# A minibinder for an XRE-family helix-turn-helix domain

A phenylalanine in the target's last helix offers its aromatic ring to the binder, amid aliphatic and polar neighbours. The target is the XRE-family HTH domain of a DNA-binding transcriptional regulator from Rikenellaceae.

Target sequence: MLLEAIAGRLKELRAEKGVSQETVYEDTGVHIGKIETARYNITVSTLSKLCNYYGTSLKEFFNELD

Starting minibinder, 90 residues: MSSEEAVEKAIRILRETGGENGEKVAQFIELLKNNPNPDKKKVLMEAADYVTSLEMMYLFVKAVVLLLEDKGINIEDVDEAIDKIRKKLQ

Here is the predicted structure of the unmutated complex.
Amino acid sequence: MLLEAIAGRLKELRAEKGVSQETVYEDTGVHIGKIETARYNITVSTLSKLCNYYGTSLKEFFNELD
Amino acid sequence: MSSEEAVEKAIRILRETGGENGEKVAQFIELLKNNPNPDKKKVLMEAADYVTSLEMMYLFVKAVVLLLEDKGINIEDVDEAIDKIRKKLQ
């Protein structure tokens, strides 16, 4: 499902960058714990911010979703 | 798979599996894709009325996001359409 697919991909990107959820909050202002458990409705605007932080784009992000 | 191919796949699945509502959502996505000067916000908000399941929402959101830059779609309008769908499906 969409939230689960988004959560899973965000976890992968964070693992690739090698940072904690706390570091993501410190760097972006986004609390990603709930987002990564697929229990919080992320906006496309917030997702765009996270994609930029991880060095990707919304387009690339959605192309790689299951 | 290219973004264009992914959008076409989403349209096909909506038509094949979504009944009359899926057909409407697919038609609205095609308007965004093919019409040179659509009223983009109006199309997004009207399409949202026909999204009646989480599966349809996934296909709609994926297609719209993949079209976003190429078609000049406003990201805040996409957020608004998604919010409308989420409130409806709750």

All structures and binding outcomes here are computed predictions, not measurements. Each step makes one or more swaps in the template, the best design so far.

## Helix 5 and the N-terminus

Is the Asp79→Ser variant predicted to be the better binder? No, it is predicted far worse. In binder helix 5, Asp79 lies against target Thr43 and Val44, hydrogen-bonding to the Val44 and Ser45 backbone and the Ser45 side chain. Short, neutral serine probably cannot replace that carboxylate, and the variant has no reliable placement.

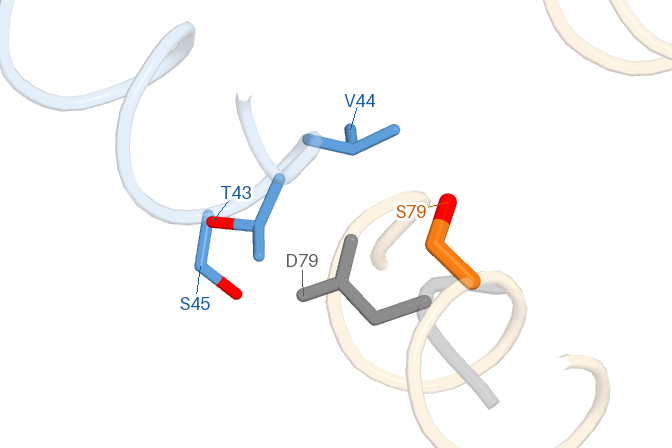
Asp79→Ser overlaid on the earlier pose near target Thr43, Val44 and Ser45, with the old side chain gray, the new orange and target residues blue. Dashes in these pictures mark polar contacts in a single prediction; the text counts only contacts that most of the models share.

What does Met1→Asn/Ser3→Thr do to the interaction? Nothing notable; predicted binding holds. The binder's first residue loses a faint contact with target Asn63, while Thr3 in helix 1 hydrogen-bonds to Asn63 and sits closer against target Lys59. The template stays unchanged.

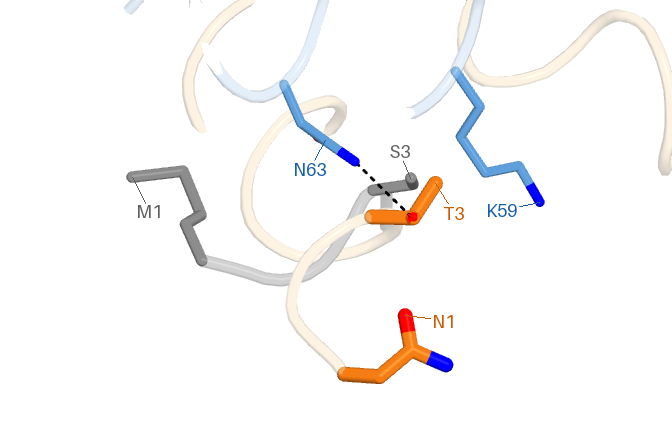
Met1→Asn/Ser3→Thr with target Lys59 and Asn63.

## Helix 4 and the N-terminal region

Is binding lower or higher after Tyr58→Phe? Neither; it is predicted essentially the same. This helix 4 ring still meets target Leu2 and adds Leu65 and Asp66. Elsewhere, binder Leu66 gains contact with target Asn63, and binder Arg86 loses its hydrogen bond to target Asn41. The hydroxyl seems dispensable, though the template keeps tyrosine.

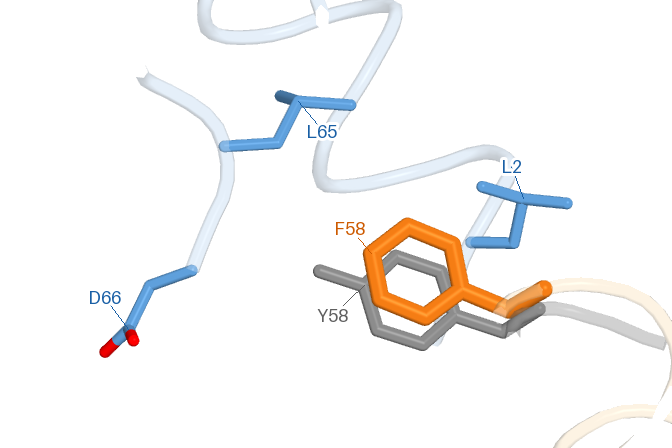
Tyr58→Phe with target Leu2, Leu65 and Asp66.

Does Ala6→Lys/Leu68→Gln make a weaker binder? No, a much stronger one is predicted, and it becomes the template. In helix 1, Ala6 only grazes target Asn63, whereas the longer lysine lies against it and hydrogen-bonds to its backbone. In helix 4, Gln68 gives up leucine's faint contact with target Leu58. Lysine's reach is a plausible explanation, but neither swap is tested alone.

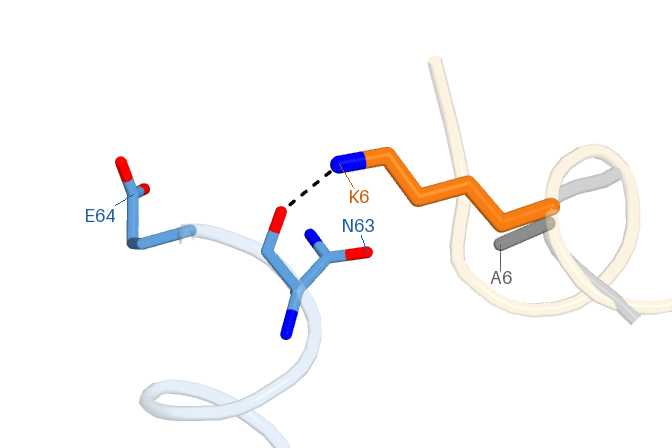
Ala6→Lys with target Asn63 and Glu64.

Is the Met1→Asp variant predicted to bind better? No, comparably, and the swap is not kept. Neither residue holds a lasting contact from this loop at the binder's tip, which may be why the added charge matters little.

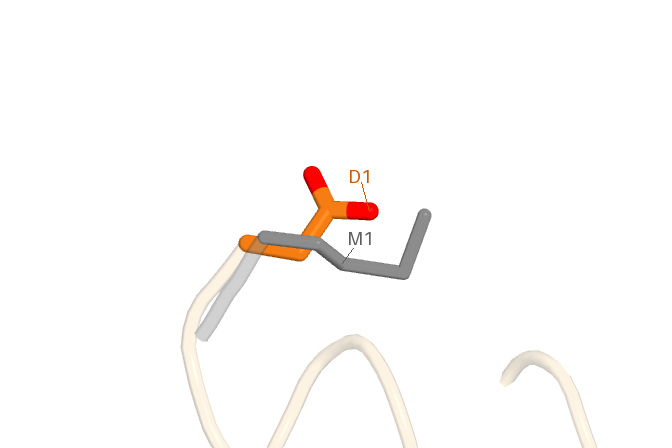
Met1→Asp, with no target residue close enough to draw.

How does Ser3→Ala affect the interaction? In the model, it holds about level. Both residues merely brush target Lys59 and Asn63, suggesting that the hydroxyl contributes little. Ser3 stays.

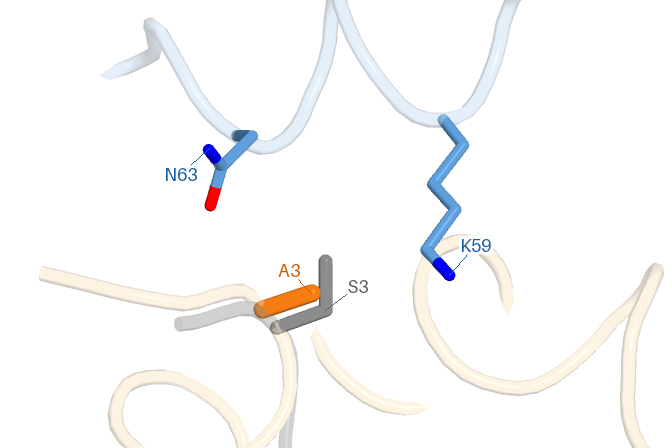
Ser3→Ala with target Lys59 and Asn63.

Is predicted binding lower or higher after Tyr58→Leu? Much lower. Tyrosine spans target Met1 and Leu2, while leucine retains only Leu2. Since phenylalanine is tolerated in the earlier template, this patch appears to need a broad aromatic ring, beyond simple hydrophobicity.

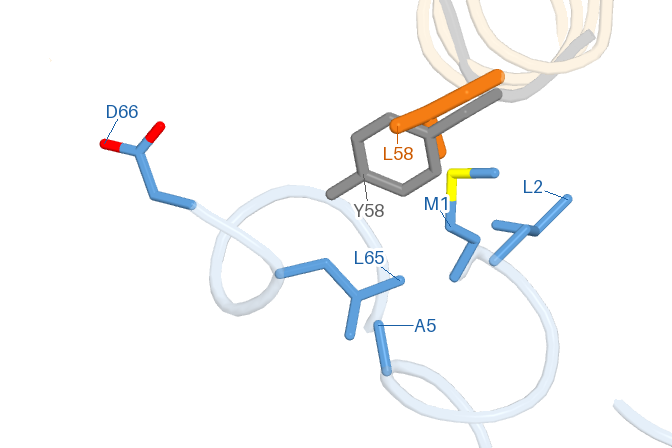
Tyr58→Leu with target Met1, Leu2, Ala5, Leu65 and Asp66.

## Helix 5 and the start of the chain

Does Asp79→Ser weaken the template that now carries Lys6 and Gln68? Yes, predicted binding is far weaker. The hydrogen bonds to target Val44 and Ser45 disappear, and the binder sits differently, with Ser79 just grazing target Lys59. The retained swaps apparently cannot compensate for losing the aspartate.

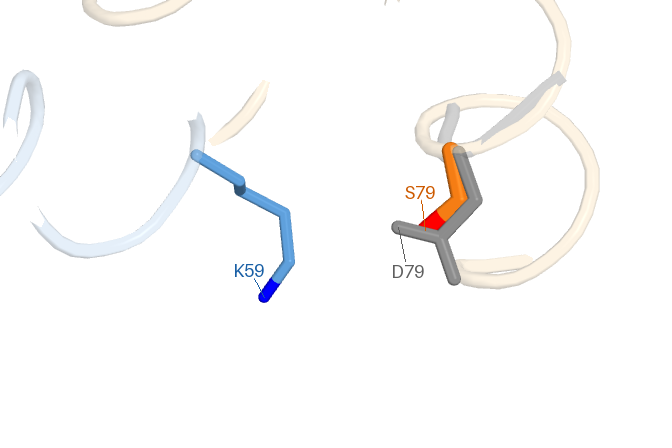
Asp79→Ser near target Lys59, with the old binder overlaid on the new pose.

Is the Met1→Ala variant predicted to be the better binder? No, it is comparable, so Met1 stays. Alanine brushes target Asn63, where methionine has no stable contact. As with asparagine and aspartate, the side chain at this tip seems unimportant.

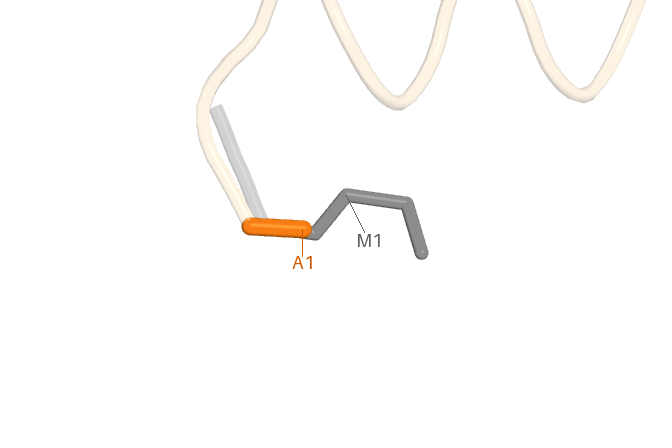
Met1→Ala, with no target residue near enough to show.

What does Asp79→Glu/Ile82→Pro do to the interaction? It loosens the modelled interaction greatly. The binder shifts, and Glu79 meets target Ser48 and Lys49 instead of hydrogen-bonding to Val44 and Ser45. Pro82 loses isoleucine's light touch on target Val44, and binder Val61, Ile75 and Arg86 lose contacts too. Glutamate may be too long despite its matching charge, and proline may distort helix 5; either could be responsible.

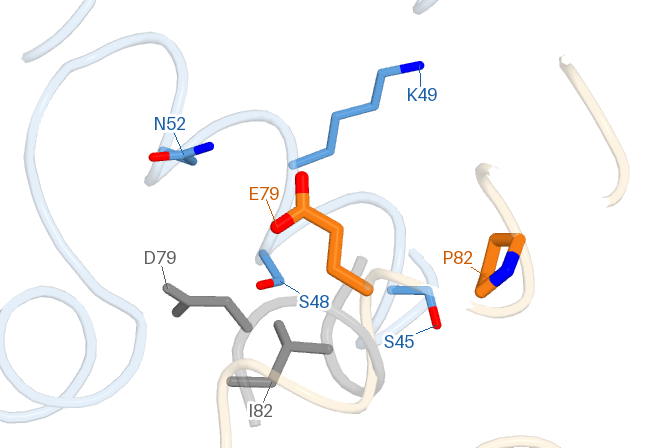
Asp79→Glu/Ile82→Pro near target Ser45, Ser48, Lys49 and Asn52, with the old binder overlaid on the new pose.

Does binding fall or rise after Lys6→Arg/Arg86→Tyr? It is predicted to fall steeply. Arg6 still rests against target Asn63 but lacks lysine's hydrogen bond to the backbone. In helix 5, Tyr86 keeps the contact with target Asn41 but removes a positive charge. The cost could come from either position or both.

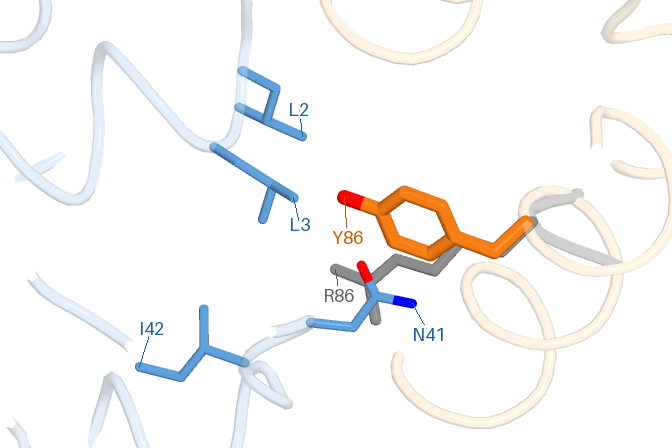
Arg86→Tyr with target Leu2, Leu3, Asn41 and Ile42.

## The shared face of helices 4 and 5

Does Val61→Ala/Leu66→Phe make a weaker binder? Yes, far weaker by prediction. In the template's helix 4, Val61 nestles against target Leu2 and Phe62, and Leu66 against target Lys59, Phe62 and Asn63. Alanine may leave a gap and phenylalanine may crowd its neighbours, but the variant yields no dependable complex in which to check.

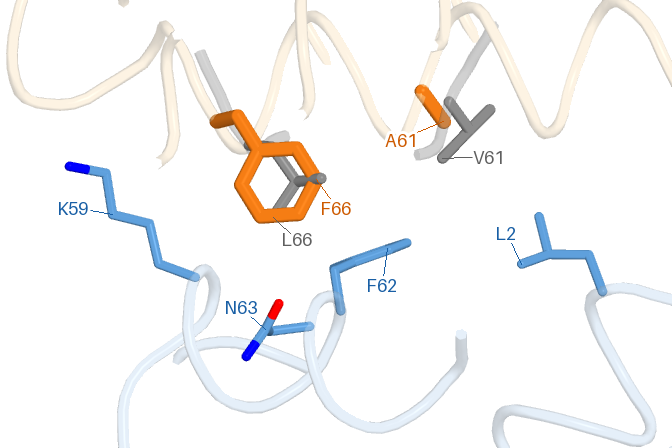
Val61→Ala/Leu66→Phe with target Leu2, Lys59, Phe62 and Asn63.

Is the Leu66→Val/Ile75→Val variant expected to bind better? No, it is predicted worse. Val66 only skims target Lys59, Phe62 and Asn63. Val75 in helix 5 keeps target Val44 and Ser45 but no longer reaches Leu58, and binder Val61 loses its hold on target Leu2 and Phe62. Together, the smaller side chains probably underfill the interface.

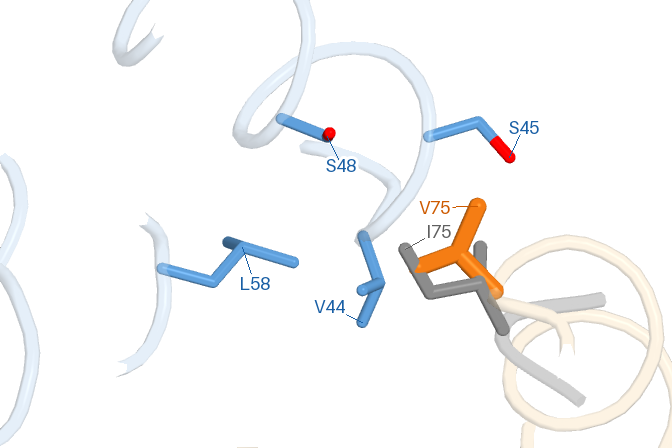
Ile75→Val with target Val44, Ser45, Ser48 and Leu58.

What does Arg86→Trp do to the interaction? It is predicted to loosen it sharply. Tryptophan keeps contact with target Asn41 and adds Leu3, while binder Ile75 parts from target Ser45. These contacts hardly explain so large a drop. Arginine's charge and flexibility may suit this target loop better than a ring, which also fits the tyrosine variant.

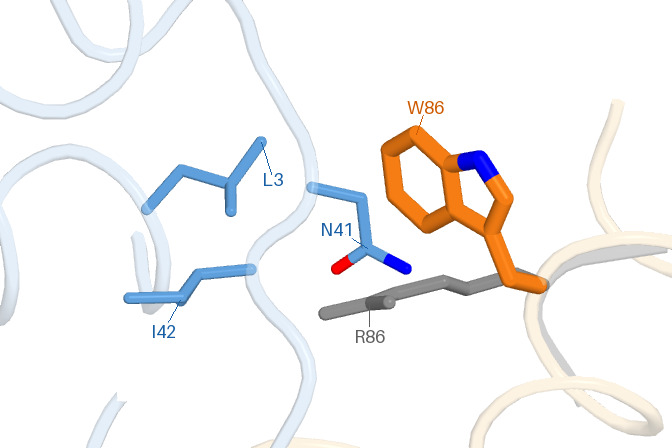
Arg86→Trp with target Leu3, Asn41 and Ile42.

Is predicted binding lower or higher after Lys62→Tyr/Asp79→Trp? Far lower. In the template's helix 4, Lys62 lies along target Phe62 and hydrogen-bonds to the backbone of target Leu65, while Asp79 holds target Val44 and Ser45. The variant cannot be placed with confidence. Losing aspartate could be enough, judging from the serine swaps, so the effect of Tyr62 remains unknown.

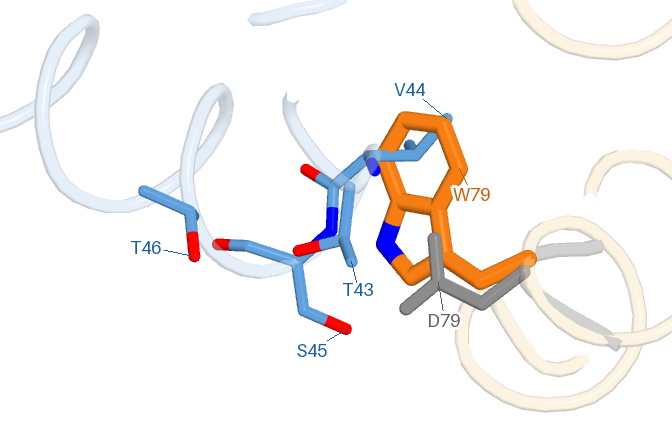
Asp79→Trp overlaid on the earlier pose near target Thr43, Val44, Ser45 and Thr46.

Does Val65→Gly make a weaker binder? No, it is predicted stronger, and the variant becomes the template. Valine in helix 4 presses against target Leu58 and Phe62; glycine only brushes these and Lys59, while binder Val78 gains contact with target Val44. Glycine usually destabilizes helices, but removing bulk here may let neighbouring helix 5 settle closer to the target.

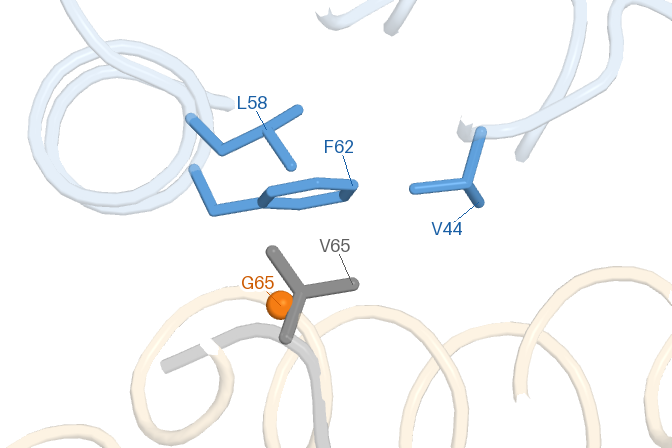
Val65→Gly with target Val44, Leu58 and Phe62.

## The whole interface

The best design overall carries Ala6→Lys/Val65→Gly/Leu68→Gln. It is predicted to bind far better than the start, with a confidently modelled interface.

Final sequence: MSSEEKVEKAIRILRETGGENGEKVAQFIELLKNNPNPDKKKVLMEAADYVTSLEMMYLFVKAVGLLQEDKGINIEDVDEAIDKIRKKLQ

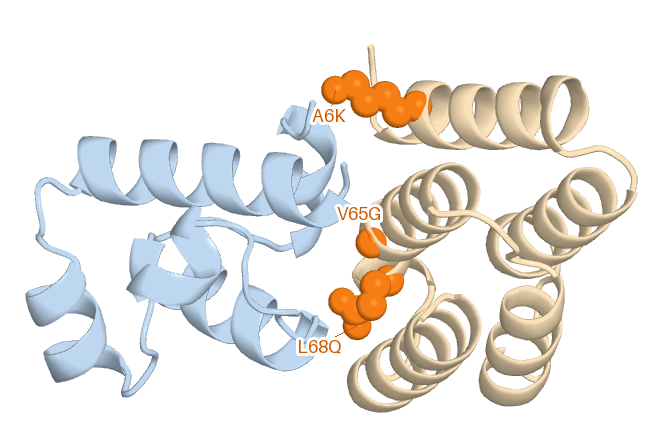
The final complex, with the target pale blue, the binder pale orange and side chains that differ from the start as orange spheres.

The predictions favor aspartate at binder position 79, hydrogen-bonding to target Val44 and Ser45, an aromatic ring at 58 over target Leu2, and arginine at 86 beside target Asn41 and Ile42. Binder Val61, Leu66 and Ile75 supply medium-sized hydrophobic surfaces around target Phe62, Leu58 and Val44, though their support comes from paired swaps. At binder position 65, glycine is preferred to valine.

At the rim, the predictions favor binder Lys6, which reaches target Asn63, together with Gln68. Binder Lys62 bonds to the target backbone and Asp70 forms a salt bridge with target Lys59, but neither is tested alone. Binder positions 1 and 3 tolerate every swap tried. The modelled results argue against replacing Asp79, putting leucine at 58 or a bulky ring at 86, and shortening Leu66 and Ile75 together.